Fitting a helical minibinder to a transposase InsH domain

An arginine projects from one edge of the binding site on the target, a transposase InsH N-terminal domain-containing protein from the PVC group. Beside it lies a largely helical surface rich in leucine, isoleucine and methionine. All structures and outcomes described here were computed, with no affinity measurements behind them.

Target sequence: MMTKFDASKPIQGNLFKVMLRDIVSPEHGLVRLGNALDWGRFEEALAPVYCADNGRPSIPVRTMVGLALLKDMFGLSDQEVLDNWCKDPYWQYFCGGVFFEHEPPTDQSAMSRWRKRAGESGAMDMIKETLASIGAQTFVRAHSRTGKEMP

Starting 91-residue minibinder: MSSNLSEEEKEKLRKKFKEKFRELLKEAGDDEKVVLKELLKIIEVIDDKDEEKEDLKELQEKLKNSPDKEVRKLIWKIIFVIVDFLFDNAN

Predicted structure:
């Protein structure tokens, strides 16, 4: 009956998925921002919250932080963010996606609980961490040994 | 994201970034200029050797709960300008 070597079923399942990196433009702002951010800074800041969850599998930090950043960028509700995420491969890439997905990575209740656990210090704290990740470090290194002020 | 650039390349990047940032400041309103100046300080402050920049944190606290949606949109616009600058000049 079954003479196929479909032992590669996991491989075959991936043959029809679209890799986000193959379809997004590397010059798109969200692709550039996603590649420039030091997501490790967010992971370090949130480590106490994630450890307190008794090691349960949790949604990746990049996914939850990415959704929170997109929410502030576009001034959207949690549900609107999730709806747009499902429609837009650039949003999925920004949030650390590998393949294009048709189902949201979480729901509105999970986003609300995550914000409460992570601290609701607001959009400016996320903006501050974004700026620290991408801007100040670059200019610090450009200045470091010549001792001249930044323009 | 950092790279090992020559001193000449570093000066070129500073000049280009300064020009782009000045263009944004010309378009900004008065409230937006306060936020832009704070962002500029975050980006450039390190070699001032002025460790009394504690007032920067206080100013950020005052703006944290105040910035309306339009001001935050401007901040994100600036962030994308910085990102474009980094990638256009990183390689």
């Amino acid at each position: 009956m079954m003479t196929k070597f479909d032992a590669s079923k996991p491989i075959q399942g991936n043959l029809f998925k679209v890799m986000l990196r193959d379809i997004v433009s590397p010059e798109h702002g969200l692709v550039r921002l996603g590649n420039a951010l030091d997501w490790g800074r967010f992971e370090e800041a949130l480590a106490p919250v994630y450890c307190a969850d008794n090691g349960r599998p949790s949604i990746p930090v990049r996914t939850m932080v990415g959704l929170a950043l997109l929410k502030d960028m576009f001034g959207l509700s949690d549900q609107e963010v999730l709806d747009n995420w499902c429609k837009d491969p650039y949003w999925q890439y920004f949030c650390g996606g590998v393949f294009f997905e048709h189902e949201p990575p979480t729901d509105q209740s999970a986003m609300s609980r995550w914000r409460k656990r992570a601290g609701e210090s607001g959009a400016m704290d996320m903006i501050k961490e974004t700026l620290a990740s991408i801007g100040a470090q670059t200019f610090v290194r450009a200045h470091s040994r010549t001792g001249k002020e930044m323009p | 994201m950092s790279s090992n650039l020559s001193e000449e390349e570093k000066e070129k990047l500073r000049k280009k970034f300064k020009e782009k940032f000045r263009e944004l400041l010309k378009e900004a309103g008065d409230d937006e200029k306060v936020v832009l100046k704070e962002l500029l300080k975050i980006i450039e402050v390190i070699d001032d050797k002025d460790e009394e920049k504690e007032d920067l944190k206080e100013l950020q606290e005052k703006l944290k709960n105040s910035p309306d949606k339009e001001v935050r949109k401007l901040i994100w616009k600036i962030i994308f300008v910085i990102v474009d600058f980094l990638f256009d000049n990183a390689n």

That arginine, Arg32, began paired with the binder's Asp84 and Asp88. Binder helix 4 supplied most of the starting interface, laying Trp76, Ile79, Phe80 and Val83 across the nonpolar surface. Each mutant was made from the current lead, the best design up to that point, and compared with it.

1. With Leu39→Tyr, Phe80→Leu and Asp84→Asn applied, predicted binding was greatly reduced. Leu39 had touched target Leu131, Phe80 had covered target Gly29, Leu30, Leu33 and Met73, and Asp84 had paired with target Arg32. No reliable complex emerged. Added bulk, a lost ring and a lost charge were all possible causes.

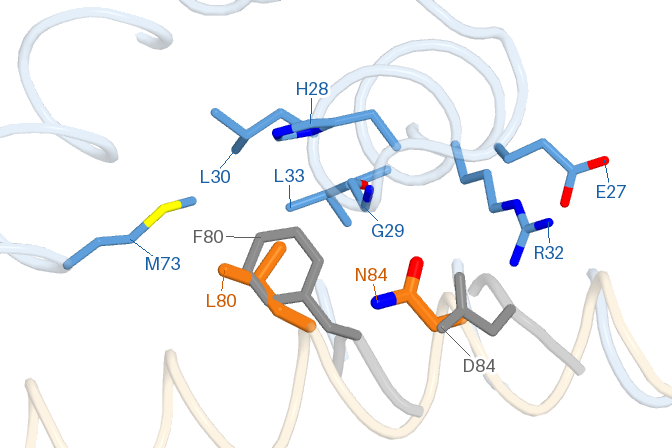
Phe80→Leu and Asp84→Asn near target Leu30, Arg32, Leu33 and Met73, with old side chains gray, new ones orange and target residues blue. Here and below, any dashes link polar atoms that lie close in one sampled model; the description keeps to bonds found in a majority of the models.

2. Modelled affinity after Trp76→Phe stood below that of the current lead. The tryptophan had spanned target Leu69, Met73, Ile127 and Thr130 while hydrogen bonding to target Asp72. Phenylalanine, in a shifted pose, lost that bond and no longer reached Ile127 or Thr130, suggesting that the larger indole suited this pocket better.

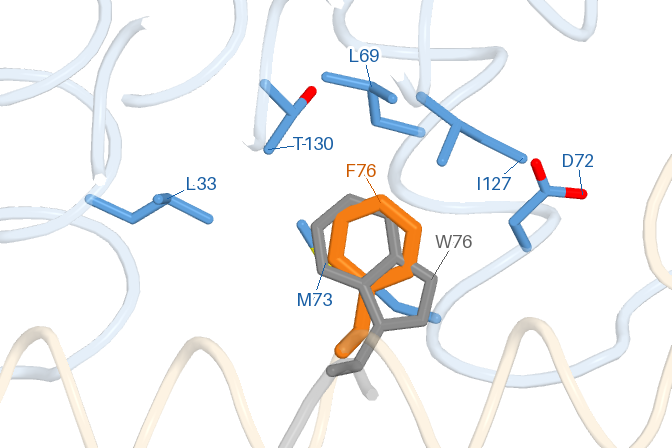
Trp76→Phe among target Leu69, Asp72, Met73, Ile127 and Thr130.

3. When Glu70→Asp was introduced, the computed verdict was essentially no change. The pose moved, but neither side chain held a steady contact with the target, so shortening this acid presumably cost little. The mutation was not retained.

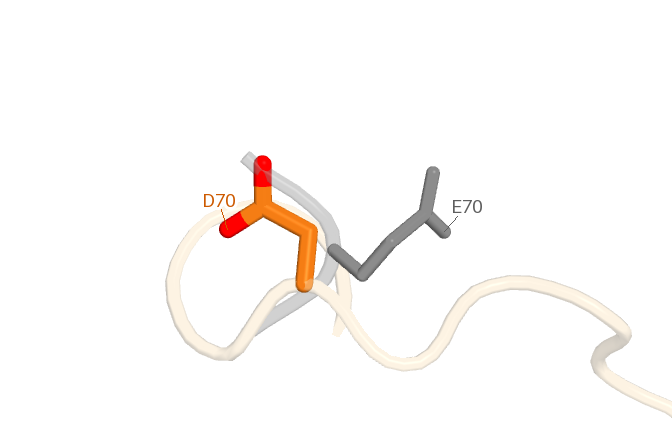
Glu70→Asp, with no target residue near enough to draw.

4. The Phe80→Glu mutant's predicted affinity sank far below that of the current lead. The ring's contacts with target Gly29, Leu30, Leu33 and Met73 gave way to no dependable pose. A carboxylate is costly to strip of water, and this nonpolar patch probably offered nothing in return.

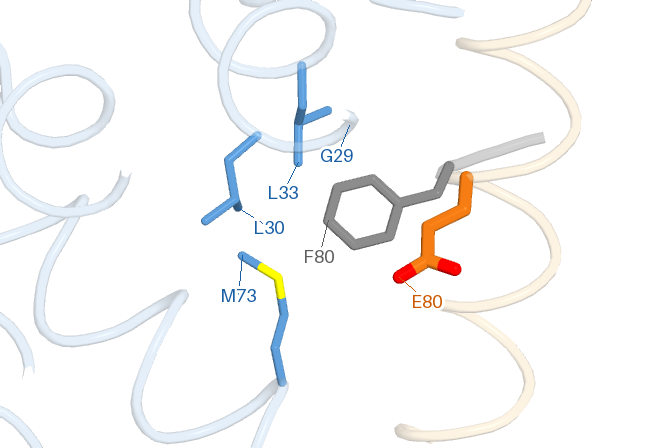
Phe80→Glu beside target Gly29, Leu30, Leu33 and Met73.

5. Owing to Phe17→Met, Asp47→Leu and Ile82→Leu together, the modelled complex strengthened, and this mutant became the current lead. Met17 reached target Phe139, whereas Phe17 had lacked a regular partner. Position 47 made no steady contact in either form, and Leu82 gave up isoleucine's contact with target Ile134. As the binder shifted, Trp76 lost its hydrogen bond, but helix 1 settled against the target: Phe21 met target Gly135, and Leu25 met target Lys128 and Ala132. The broader interface may explain the gain, though no single mutation could be credited.

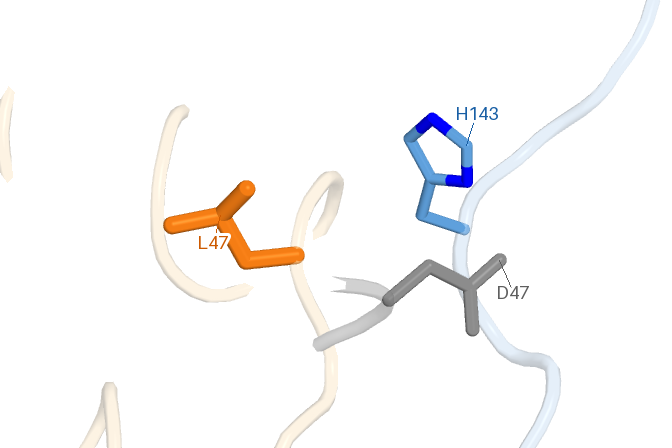
Asp47→Leu near target His143, with the old binder laid onto the new pose.

6. The forecast for Ala28→Val, Asp88→Pro and Ala90→Val was weaker binding. Position 28 went from grazing target Met124 to grazing target Lys128, and position 90 remained unengaged. Pro88 could not reproduce the salt bridge to target Arg32, and binder Phe87 also left that arginine. Loosening at this edge was a plausible cause.

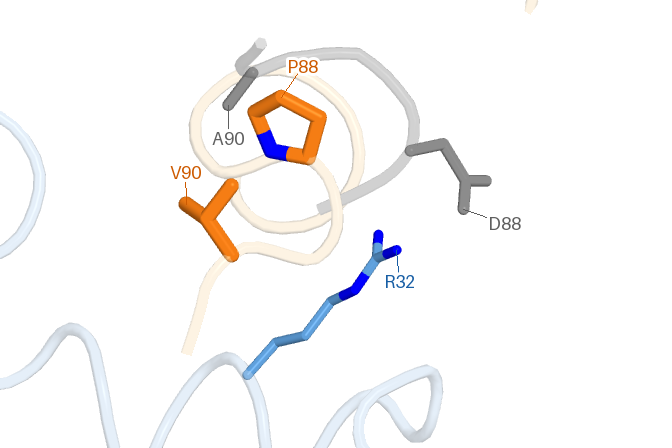
Asp88→Pro and Ala90→Val near target Arg32, with the old binder laid onto the new pose.

7. With Glu51→Met applied, binding was predicted to fall. The glutamate in helix 3 had made no lasting contact, while methionine lay against target Gly135. However, the binder moved, separating its Phe21 from that same glycine and its Leu25 from target Lys128 and Ala132. The new contacts apparently did not repay those lost from helix 1.

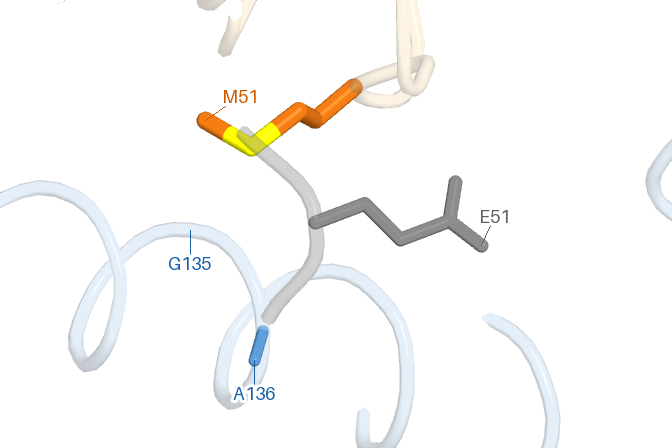
Glu51→Met beside target Gly135 and Ala136, with the old binder laid onto the new pose.

8. Computed affinity after Gly29→Glu, Arg72→Met and Phe85→Ser stood below that of the current lead. The binder's Gly29 backbone had hydrogen bonded to target Lys128, which Glu29 only brushed. Met72 rested on target Ile127 but could not keep arginine's salt bridge to target Asp72. Ser85 grazed target Arg141, where Phe85 had no steady partner. The lost polar interactions may have outweighed fresh contacts from helix 1 to target Phe139 and Val140.

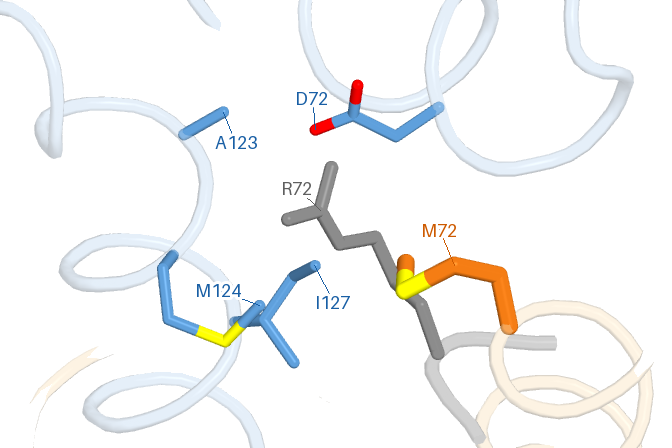
Arg72→Met among target Asp72, Ala123, Met124 and Ile127.

9. When Leu47→Gln was introduced, the computed verdict was severe impairment. Neither residue touched the target consistently, so direct contacts did not explain it. Yet the pose changed, and binder Phe21 and Leu25 lost their hold on target Gly135, Lys128 and Ala132. Since these contacts had also been absent with Asp47, leucine may have indirectly supported the placement of helix 1.

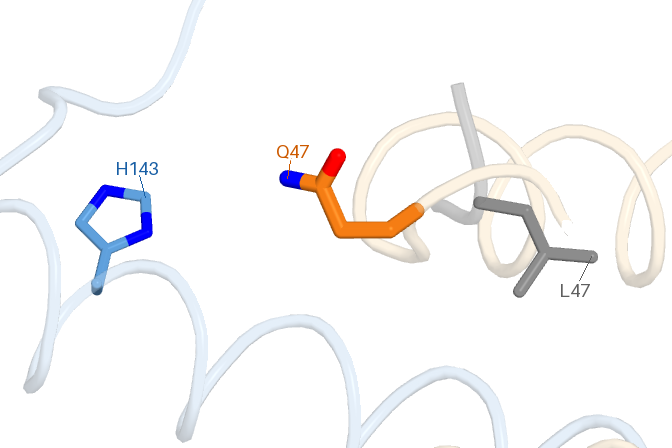
Leu47→Gln near target His143.

10. The predicted affinity of the mutant carrying Arg14→His, Ile79→Tyr and Val83→Asp dropped far below that of the current lead. Arg14 had touched target Thr138, Ile79 had met target Thr130 and Leu131, and Val83 had sat among target Arg32, Leu33 and Ile134. No credible pose remained. Crowding by tyrosine or burial of aspartate could each have disrupted the helix 4 face.

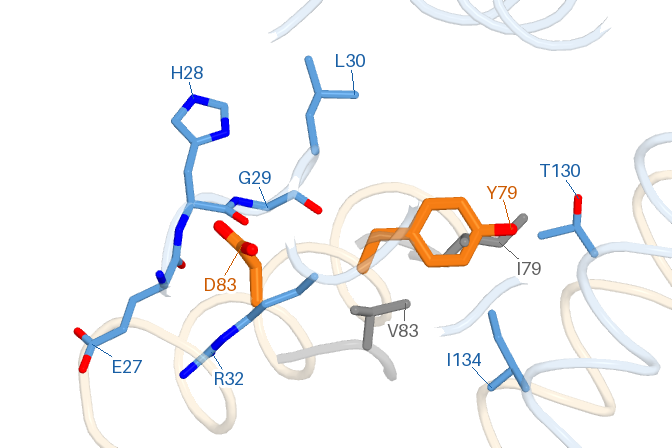
Ile79→Tyr and Val83→Asp near target Arg32, Thr130 and Ile134, with the mutant laid onto the earlier pose.

11. Owing to Phe21→Met, Leu25→Asp and Trp76→Lys, the modelled complex weakened drastically and could not be placed with confidence. Phe21 had covered target Ile134 and Gly135, Leu25 had lain along target Lys128 and Ala132, and Trp76 had filled the pocket by target Leu69 and Met73. Putting charges into both helices' packing surfaces was probably costly, even with opposite charges nearby.

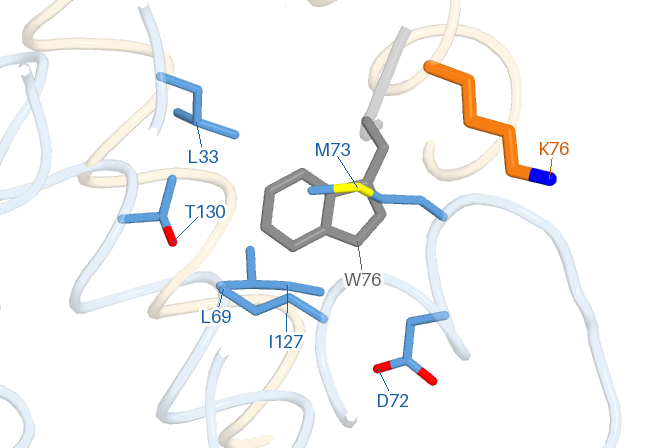
Trp76→Lys among target Leu69, Asp72, Met73 and Ile127, with the mutant laid onto the earlier pose.

12. The forecast for Leu39→Phe, Ile79→Leu and Asn91→His was much weaker binding. Positions 39 and 79 both still touched target Leu131, but Leu79 lost target Thr130, and position 91 stayed unengaged. Binder Phe21 and Leu25 again slipped from their partners. Side-chain shape around Leu131 may therefore have mattered as well as hydrophobicity.

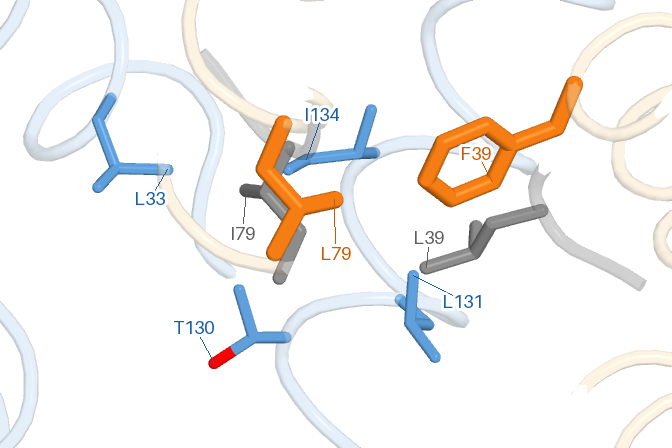
Leu39→Phe and Ile79→Leu near target Thr130, Leu131 and Ile134.

13. With Arg14→Leu, Asp88→Glu and Ala90→Leu applied, expected binding was reduced. Glu88 preserved the salt bridge to target Arg32, and the previously unengaged position 90 reached target Arg141. Leu14, however, lost arginine's contact with target Thr138, and the shifted pose broke the Phe21 and Leu25 contacts. Loss of helix 1 packing was again the likeliest explanation.

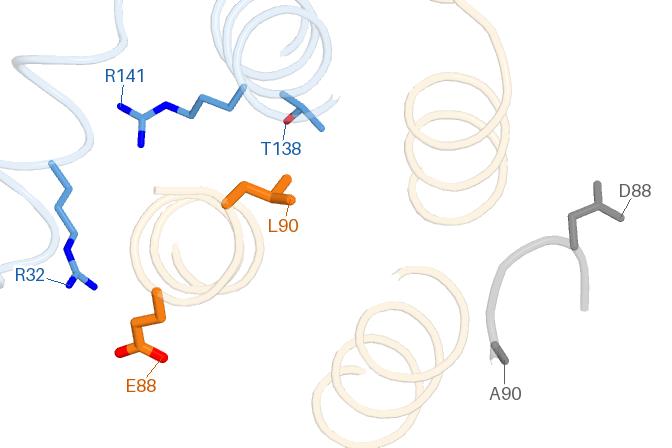
Asp88→Glu and Ala90→Leu near target Arg32 and Arg141, with the old binder laid onto the new pose.

14. Predicted affinity after Leu13→Val, Leu24→Phe and Asp30→Glu stood below that of the current lead. Position 13 traded a glancing contact with target Phe139 for one with target Val140. Phe24 lost leucine's contact with target Leu131, and Glu30 lost the salt bridge to target Lys128. Each mutation kept its chemical class, so altered size and reach were presumably responsible.

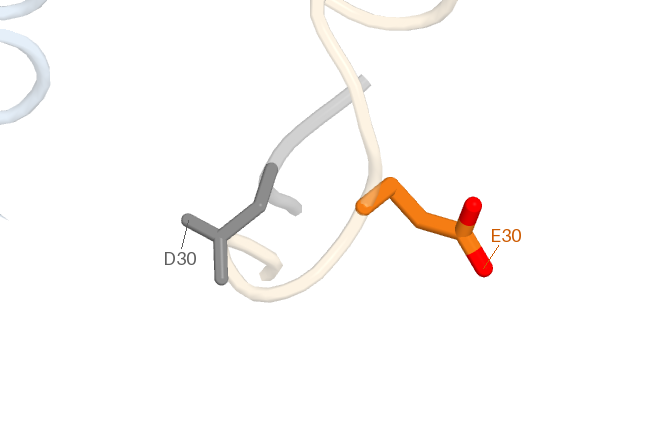
Asp30→Glu, with the old binder laid onto the new pose and no target residue near enough to draw.

15. When Asp48→Asn, Asp84→Asn and Asn89→Asp were introduced, the computed verdict was impairment. Loop positions 48 and 89 had no steady target partner before or after. Asn84 still hydrogen bonded to target Arg32 but no longer formed a salt bridge. This suggested that the charge was useful, although the mutation was not tested alone.

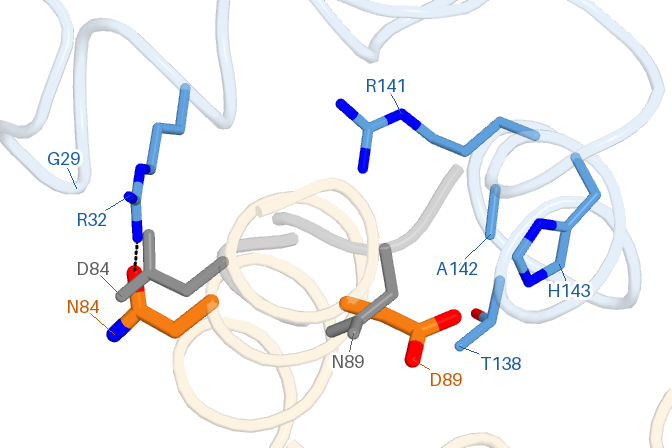
Asp84→Asn and Asn89→Asp, with target residues including Arg32 and Arg141.

16. The Arg14→Gln mutant's predicted affinity rose above that of the current lead, which it replaced. Arginine had touched target Thr138, whereas glutamine lay against target Ala136 and Gln137. In the adjusted pose, binder Leu13 met target Phe139 and Val140, and binder Leu5 reached target Ser144, though Asp30 lost its salt bridge. A shorter, neutral but still polar side chain may have let this end of helix 1 sit closer.

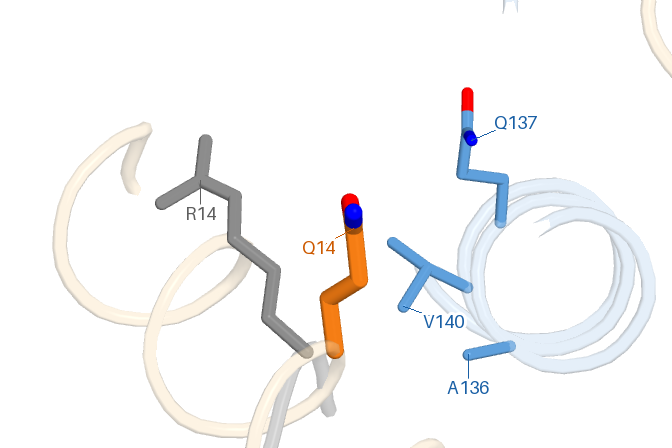
Arg14→Gln beside target Ala136, Gln137 and Val140, with the old binder laid onto the new pose.

The best design thus carried Arg14→Gln, Phe17→Met, Asp47→Leu and Ile82→Leu. It was predicted to bind far better than the starting design, through a confidently modelled interface.

Final sequence: MSSNLSEEEKEKLQKKMKEKFRELLKEAGDDEKVVLKELLKIIEVILDKDEEKEDLKELQEKLKNSPDKEVRKLIWKIIFVLVDFLFDNAN

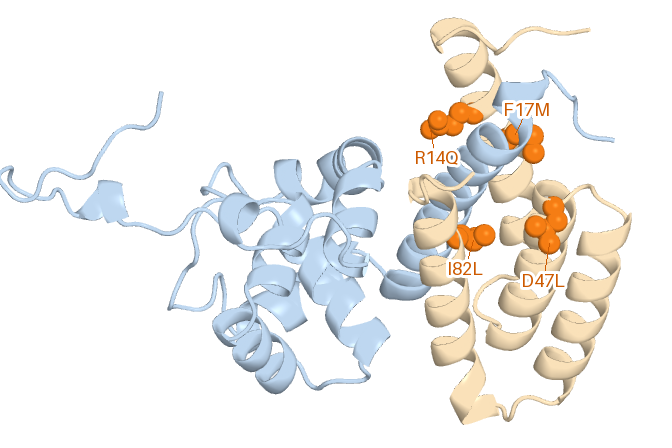
The final complex, with the target pale blue, the binder pale orange and side chains differing from the start as orange spheres.

The predictions favored a binder that engaged this target with both helix 4 and helix 1. On helix 4, they favored tryptophan at 76 by target Leu69, Met73 and Ile127, and phenylalanine at 80 over target Leu30 and Leu33. Compact, branched Ile79 and Val83 completed that face, with Leu39 of helix 2 against target Leu131. Charges belonged at the margins, with binder Arg72 facing target Asp72 and an acid at 84, perhaps also at 88, facing target Arg32.

On helix 1, the models favored neutral Gln14 and nonpolar Leu13, Met17, Phe21 and Leu25 along the target stretch from Lys128 to Val140. They also preferred leucine at 47, despite its lack of steady contact. They argued against charges in the nonpolar patches, bulkier residues around target Leu131, and any new contact gained by dislodging helix 1.